The starting design was an antibody Fv against a bacterial type II toxin-antitoxin system mRNA interferase toxin of the RelE/StbE family. Every structure and binding outcome described here was computed, and none came from experiment.

Target sequence: MWQVLFTEKSEQEIKSSIKKGDISEDDMRVISIWIKQVKKHGPESLGQNSNWNDHALDRQWSGHRASNYSFNGRIIYRVDGKKIIVKVVRITPDHDYS

Starting design: VH: EVQLQQSGAELVRPGALVKLSCKASGFTDTRFYIHWVKQRPEQGLEWIGRIYLKNGDTIYDPKFQGKASITADTSSNTAYLQLSSLTSEDTAVYYCARFWSYTIDDLEDYWGQGTSVTVSS VL: DIQMTQSPASLSVSVGETVTITCRASENVGIGFAWYQQKQGKSPQLLVYAANMLADGVPSRFSGSGSGTQYSLKINSLQSEDFGNYYCQHESGSRPSTFGGGTKLEIK

Binder residues carry H: or L: for the heavy or light chain and are numbered sequentially along each chain. Target residues have no prefix.

The Fv lay across a helical face running from Glu25 to His41. H:Tyr33 hydrogen-bonded to Glu25, while CDR-H3 rested against Arg29, Ile33, Ile35 and Lys36. CDR-L3 made hydrogen bonds to Asp26 and Arg29, and L:Ile31 nestled among Val30, Ile33, Asn51 and Trp52. CDR-L2 reached Gln37, Lys40, His41 and the loop residue Asn49, and the light-chain framework hydrogen-bonded to Ser50 and Asn51. This design was the first reference, meaning the best so far, on which each mutant was built and against which it was judged.

## Mutant 1: L:S94T

L:Ser94, in CDR-L3, hydrogen-bonded to Asp26 through both backbone and side chain. The L:S94T variant was predicted to be less able to bind the target, and the reference stood. No reliable pose emerged. Threonine keeps the hydroxyl, so its branch close to the backbone may have been the difficulty.

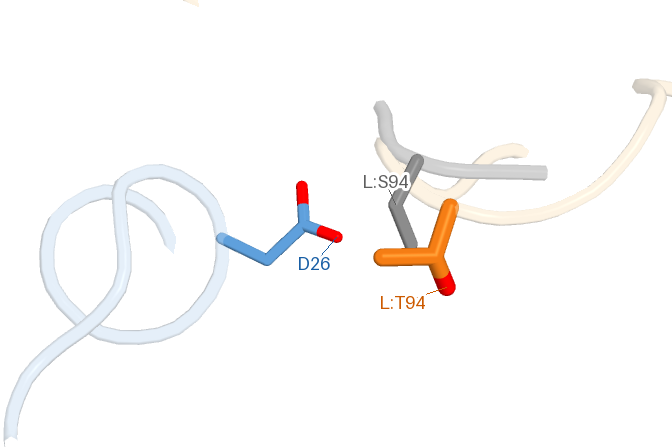
L:S94T beside Asp26, with the old side chain in gray, the new one in orange and the target in blue. In every panel, a dashed line is a polar contact in that particular model; the description keeps to bonds found in a majority of the models.

## Mutant 2: H:Y52K

H:Tyr52, in CDR-H2, only grazed Glu25. The H:Y52K change helped predicted binding and was carried forward. The lysine formed a salt bridge with Glu25, probably because its long, flexible, positively charged side chain could engage a carboxylate that the ring had merely approached.

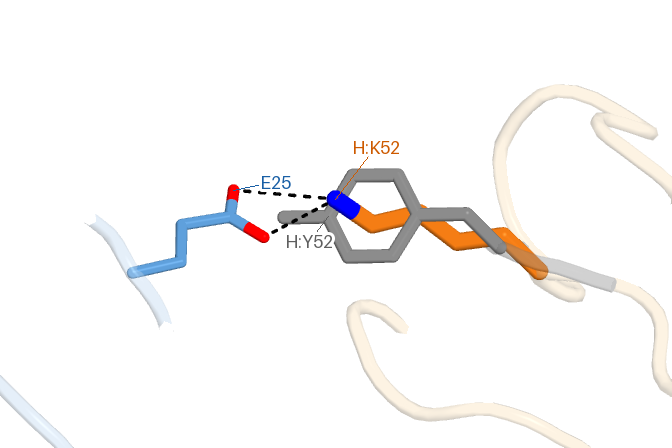
H:Y52K with the target's Glu25.

## Mutant 3: L:G93Y

L:Gly93, in CDR-L3, had little contact with nearby Asp26 and Arg29. Next to the reference, L:G93Y was predicted to bind better, and it became the new reference. The tyrosine lay against Glu25, Asp26 and Arg29, with a backbone hydrogen bond to Asp26. Elsewhere, H:Tyr33 settled against Glu25, L:Tyr49 met Ile33, and L:Ser92 hydrogen-bonded to Asp26. The ring probably filled empty space over the aliphatic parts of the charged side chains.

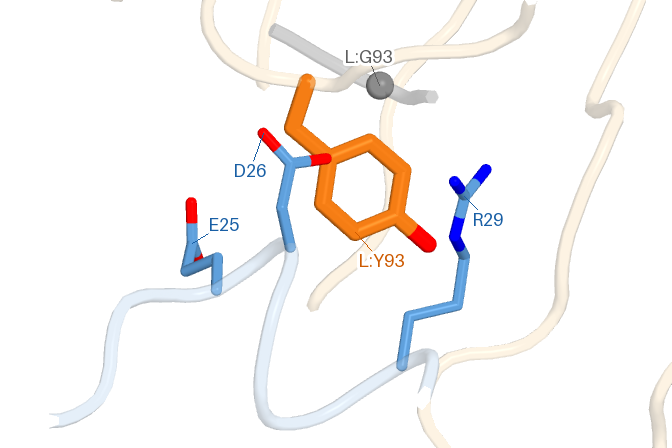
L:G93Y with Glu25, Asp26 and Arg29.

## Mutant 4: L:G30Y/Y49V/D56L/Y93G

L:Gly30 in CDR-L1 brushed Asn51, framework residue L:Tyr49 leaned on Ile33, and L:Asp56 in CDR-L2 paired with Lys40. L:Tyr93 covered Glu25, Asp26 and Arg29. The combination was computed to be highly unfavorable and was dropped. It gave no dependable pose. Removing two contacting rings and a charge partner plausibly contributed, but the loss could not be divided among the substitutions.

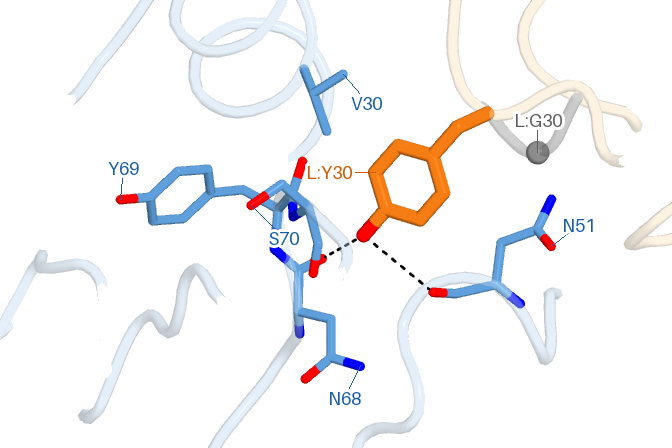
L:G30Y with Val30, Asn51, Asn68, Tyr69 and Ser70.

## Mutant 5: H:I104V/D105Y and L:D56K/S92Q

In CDR-H3, H:Ile104 touched Ile35 and H:Asp105 had no stable partner. L:Asp56 formed its salt bridge with Lys40, and L:Ser92 in CDR-L3 hydrogen-bonded to Asp26. Modelling suggested that these substitutions hindered recognition of the target, so none was kept.

H:Val104 and L:Lys56 made no lasting contact, H:Tyr105 only skimmed Ser32, and L:Gln92 rested on Asp26 without the hydrogen bond. Placing a positive charge near Lys40 was one possible cost among several.

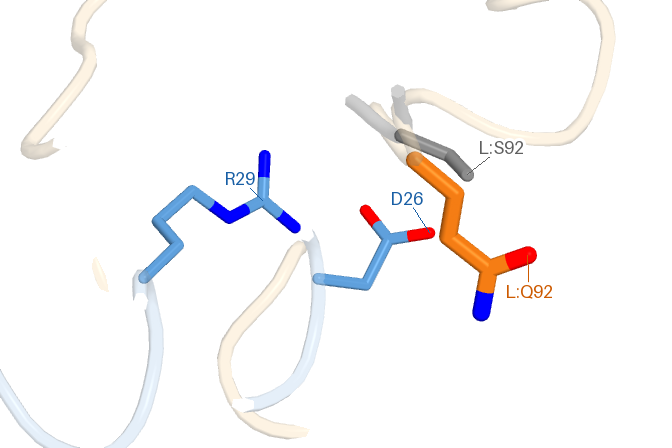
L:S92Q with Asp26 and Arg29.

## Mutant 6: L:A50L

L:Ala50, in CDR-L2, made a backbone hydrogen bond to Asn49. With leucine there, the predicted hold on the target was much looser, and the reference was retained. The complex could not be placed with confidence. A backbone contact requires close approach, which the bulkier side chain may have blocked.

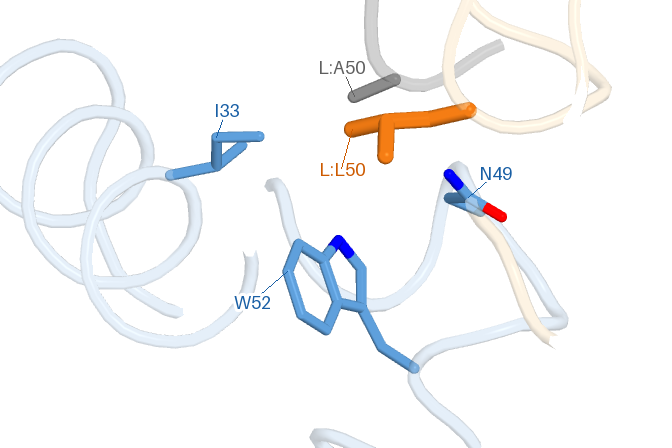
L:A50L with Ile33, Asn49 and Trp52.

## Mutant 7: H:Y33R and L:I31F

H:Tyr33, in CDR-H1, lay against Glu25 and hydrogen-bonded to it. L:Ile31, in CDR-L1, touched Val30, Ile33, Asn51 and Trp52. The pair was predicted to leave the binder less able to bind, and it was not adopted.

H:Arg33 formed a salt bridge with Glu25, while L:Phe31 kept Val30, Asn51 and Trp52 but lost Ile33. L:Ala50 gained contact with Ile33 and L:Asp56 paired with Lys36, whereas L:Met53 left His41 and L:Gly66 lost its backbone bond to Asn51. The light chain may have shifted to fit the ring, though neither substitution was tested alone.

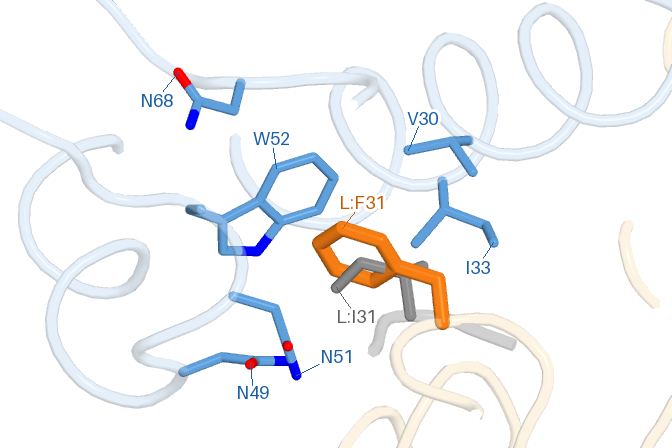
L:I31F with Val30, Ile33, Asn49, Asn51, Trp52 and Asn68.

## Mutant 8: H:Y33R/L107F and L:I31F/G32F

This mutant repeated the previous pair and added two phenylalanines. H:Leu107 in CDR-H3 had rested on Ile33 and Lys36, and L:Gly32 in CDR-L1 had scarcely reached Arg29. The change helped computed binding, and all four substitutions entered the reference.

H:Arg33 and L:Phe31 made the same contacts as in mutant 7. H:Phe107 added Ser32 to the leucine's partners, and L:Phe32 covered Asp26 and Val30. L:Ala50 again met Ile33, while H:Ile104 left Ile35, L:Tyr49 left Ile33 and L:Met53 left His41. The difference from mutant 7 lay in H:L107F and L:G32F, which probably filled gaps along the helical face. Their individual shares remained unknown.

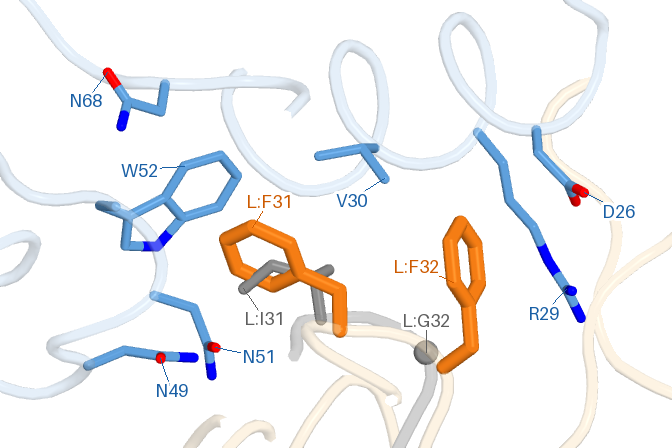
L:I31F/G32F with Asp26, Arg29, Val30, Asn49, Asn51, Trp52 and Asn68.

## Mutant 9: L:E91D

L:Glu91, in CDR-L3, held Arg29 through a salt bridge and a backbone hydrogen bond. L:E91D was predicted to bind about as well as the reference, which stayed in place. Aspartate preserved both interactions, and L:Phe32 gained contact with Arg29. The arginine could apparently reach a carboxylate on either length of side chain.

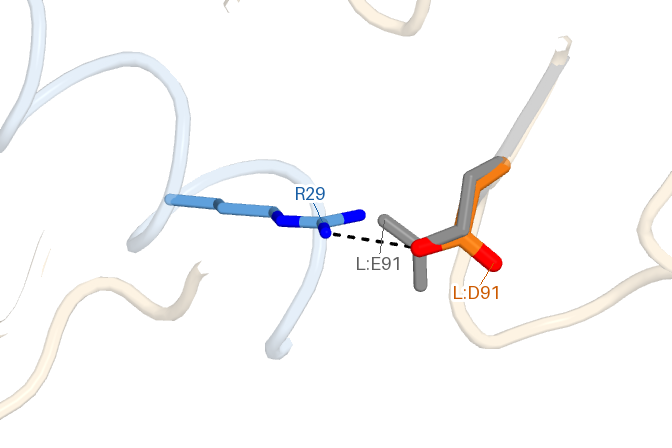
L:E91D with the target's Arg29.

## Mutant 10: H:D29I and L:E91D

H:Asp29, in CDR-H1, had no consistent target contact, while L:Glu91 was paired with Arg29. Together the substitutions had essentially no predicted effect, and the reference was unchanged. The contacts changed just as in mutant 9. H:Ile29 also found no partner, suggesting that this position lay outside the working interface.

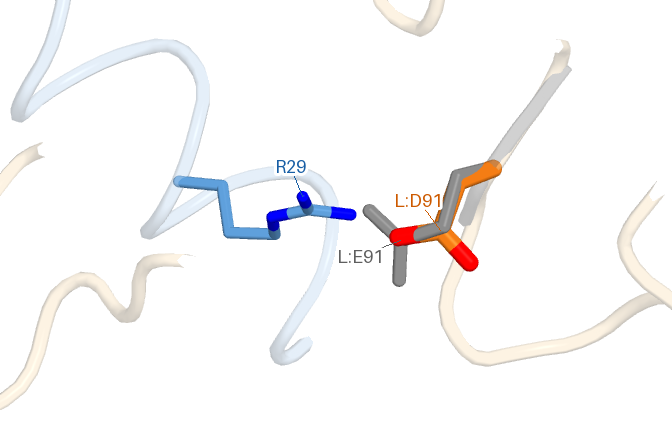
L:E91D and Arg29 in mutant 10.

## Mutant 11: H:Y102F and L:F31S/A51V/S92N

H:Tyr102 in CDR-H3 lay on Met28 and Arg29, and L:Phe31 on Val30, Asn51 and Trp52. L:Ala51 in CDR-L2 lightly touched Asn49 and Asn51, as L:Ser92 did Asp26 and Arg29. The model suggested that this set hindered recognition, and it was discarded.

H:Phe102 kept its partners and added packing and a backbone hydrogen bond at Ser32. L:Asn92 leaned on Asp26, and L:Val51 remained marginal. L:Ser31 hydrogen-bonded to Asn49 but gave up the ring's contacts, while L:Ala50 and L:Asn52 lost their bonds to Asn49. Uncovering Val30 and Trp52 was a likely cost, although it was not isolated.

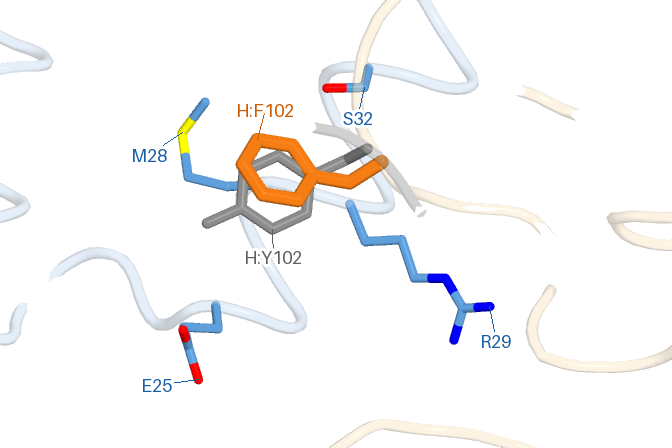
H:Y102F with Glu25, Met28, Arg29 and Ser32.

## Mutant 12: H:D105G

H:Asp105, in CDR-H3, had no steady partner on the target. With glycine, the computed hold was neither appreciably tighter nor looser, so the reference remained. The glycine made no contact either, although H:Tyr102 gained one with Glu25. The acidic side chain seemed to contribute little in this background.

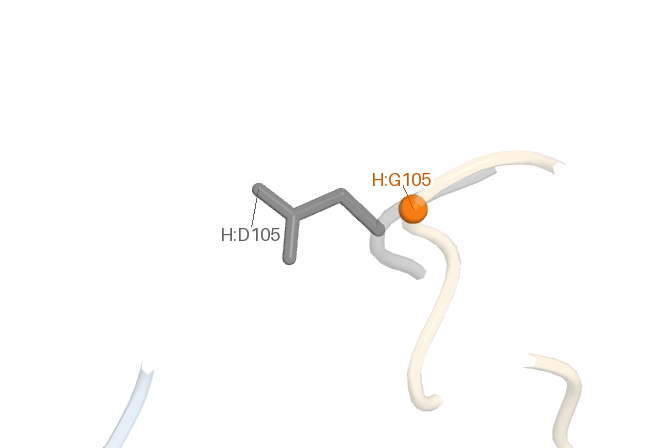
H:D105G, with no target residue near enough to be drawn.

## Mutant 13: H:I104G and L:E91D

H:Ile104 no longer had a stable contact in the reference, and L:Glu91 still engaged Arg29. This variant was predicted to be better able to bind, and both substitutions were carried forward.

L:Asp91 kept the bonds to Arg29, which L:Phe32 now also touched. H:Gly104 made no contact, but H:Asp105 gained a backbone hydrogen bond to Lys36 and H:Asp106 a salt bridge with it. H:Tyr102 left Met28 and Arg29, and L:Asn52 lost its hydrogen bond to Asn49. Since L:E91D alone had been neutral, the gain probably came from the glycine letting CDR-H3 bend toward Lys36. Whether it needed L:Asp91 was not tested.

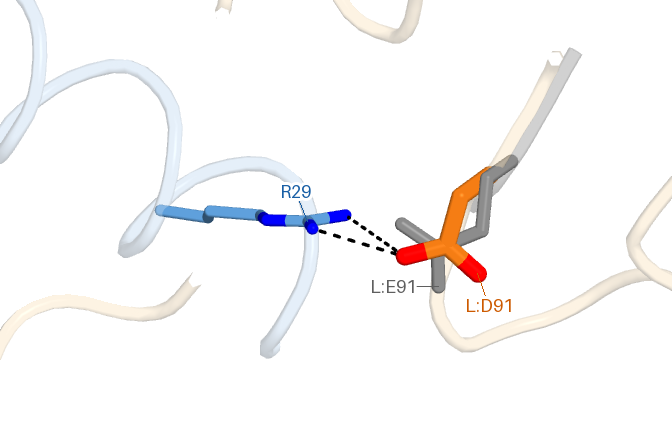
L:E91D and Arg29 in mutant 13.

## Mutant 14: L:G30N

L:Gly30, in CDR-L1, made only glancing contact with Asn51. The L:G30N change was roughly neutral for predicted binding and was not kept. Asparagine engaged Asn51 no more closely, and L:Ala50 lost its backbone bond to Asn49. The position appeared to have room for a modest side chain without benefiting from it.

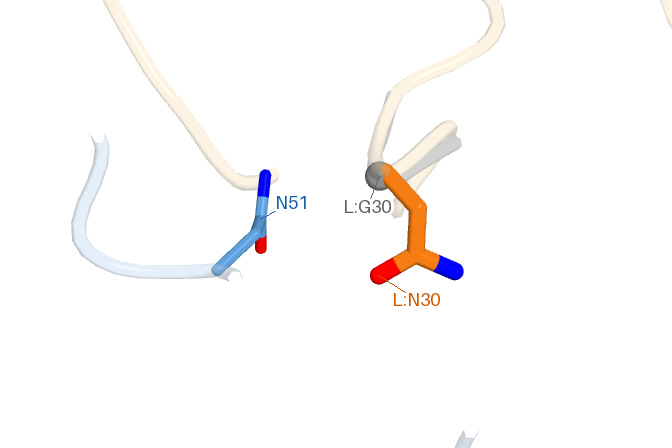
L:G30N with the target's Asn51.

## Mutant 15: L:L54S/S94K

L:Leu54 in CDR-L2 brushed Lys40, and L:Ser94 held Asp26 through backbone and side chain. Next to the reference, the variant was expected to bind about equally well, and it did not replace it.

L:Ser54 stayed peripheral, L:Lys94 kept only the backbone bond, and L:Asn52 regained its hydrogen bond to Asn49. The serine hydroxyl therefore looked dispensable here. Tolerance of unbranched lysine fitted a shape problem for threonine in mutant 1, although the backgrounds differed.

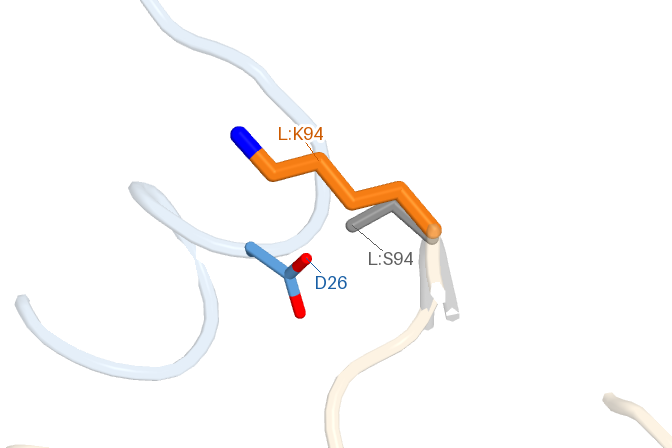
L:S94K with the target's Asp26.

## Mutant 16: L:D91Y

L:Asp91 made a salt bridge and a backbone hydrogen bond with Arg29. Tyrosine was computed to be unfavorable, and the aspartate stayed. The ring lay against Arg29 and the backbone bond survived, but the charge pair was gone. H:Trp100 left Ile33, L:Met53 left His41 and L:Ser94 lost its backbone bond to Asp26, though L:Asn52 regained Asn49. With glutamate and aspartate performing alike, lost charge and added bulk were both plausible causes.

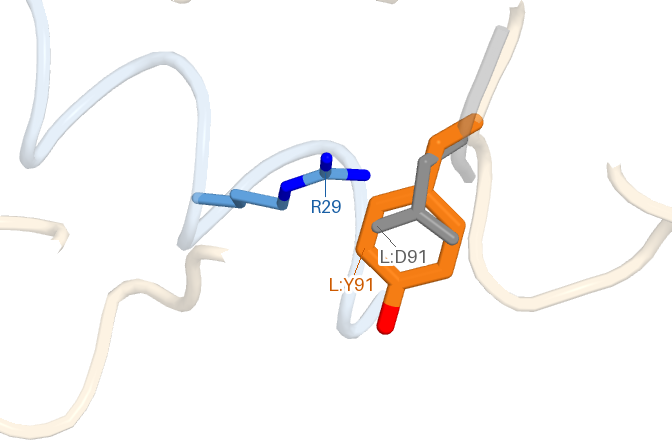
L:D91Y with the target's Arg29.

## Mutant 17: L:S92V

L:Ser92, in CDR-L3, was only loosely in touch with Asp26 and Arg29. The model suggested that L:S92V severely hindered recognition, and the reference was kept.

Valine's own contacts were just as faint, but L:Ser94 lost its hydrogen bonds to Asp26 and H:Trp100 its backbone bond to Arg29. Serine may have supported a loop shape that the branched, nonpolar valine disturbed. Glutamine and asparagine here had also appeared only in mutants predicted to be weaker, though alongside other substitutions.

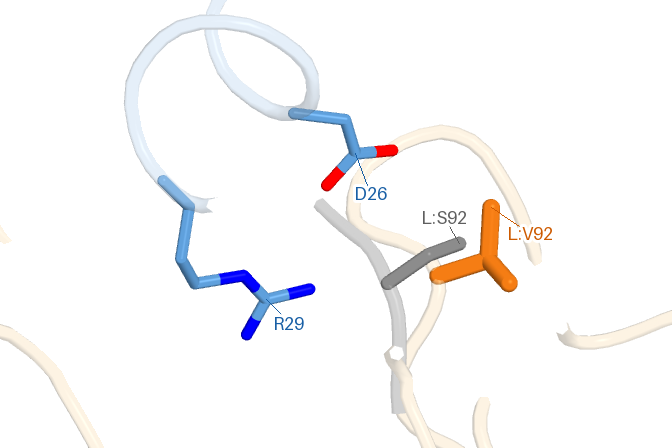
L:S92V with Asp26 and Arg29.

## The best design

Mutant 13 was the best overall, with a confidently modelled interface and far better predicted binding than the start. It carried H:Y33R/Y52K/I104G/L107F and L:I31F/G32F/E91D/G93Y.

Final design: VH: EVQLQQSGAELVRPGALVKLSCKASGFTDTRFRIHWVKQRPEQGLEWIGRIKLKNGDTIYDPKFQGKASITADTSSNTAYLQLSSLTSEDTAVYYCARFWSYTGDDFEDYWGQGTSVTVSS VL: DIQMTQSPASLSVSVGETVTITCRASENVGFFFAWYQQKQGKSPQLLVYAANMLADGVPSRFSGSGSGTQYSLKINSLQSEDFGNYYCQHDSYSRPSTFGGGTKLEIK

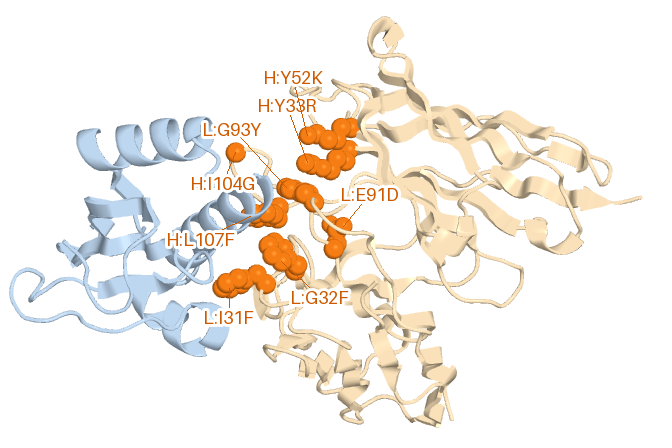
The whole final complex, with the target in pale blue, the binder in pale orange and side chains that differ from the start as orange spheres.

## What the predictions favored

The predictions favored complementary charges along the helical face. Glu25 was met by H:Lys52 and H:Arg33, although only the lysine showed a benefit alone. Arg29 was best served by an acid of either length at L:91. Lys36 paired with H:Asp106 once a flexible glycine occupied H:104. Asp26 took hydrogen bonds from the backbones of L:Tyr93 and L:Ser94.

Around these polar contacts, the models favored aromatic cover. L:Tyr93 lay over Glu25, Asp26 and Arg29, while H:Trp100, H:Phe107 and L:Phe32 covered the stretch from Asp26 to Lys36, including Val30 and Ile33. L:Phe31 sat against Val30 and Trp52, but together with H:Arg33 it succeeded only when the rings at H:107 and L:32 were added.

The predictions favored keeping alanine at L:50 and serine at L:92. They argued against leucine at L:50, valine at L:92, threonine at L:94 and tyrosine at L:91, and less directly against a small polar residue at L:31. The substitutions tried at H:29 and L:54, and asparagine at L:30, offered no computed gain.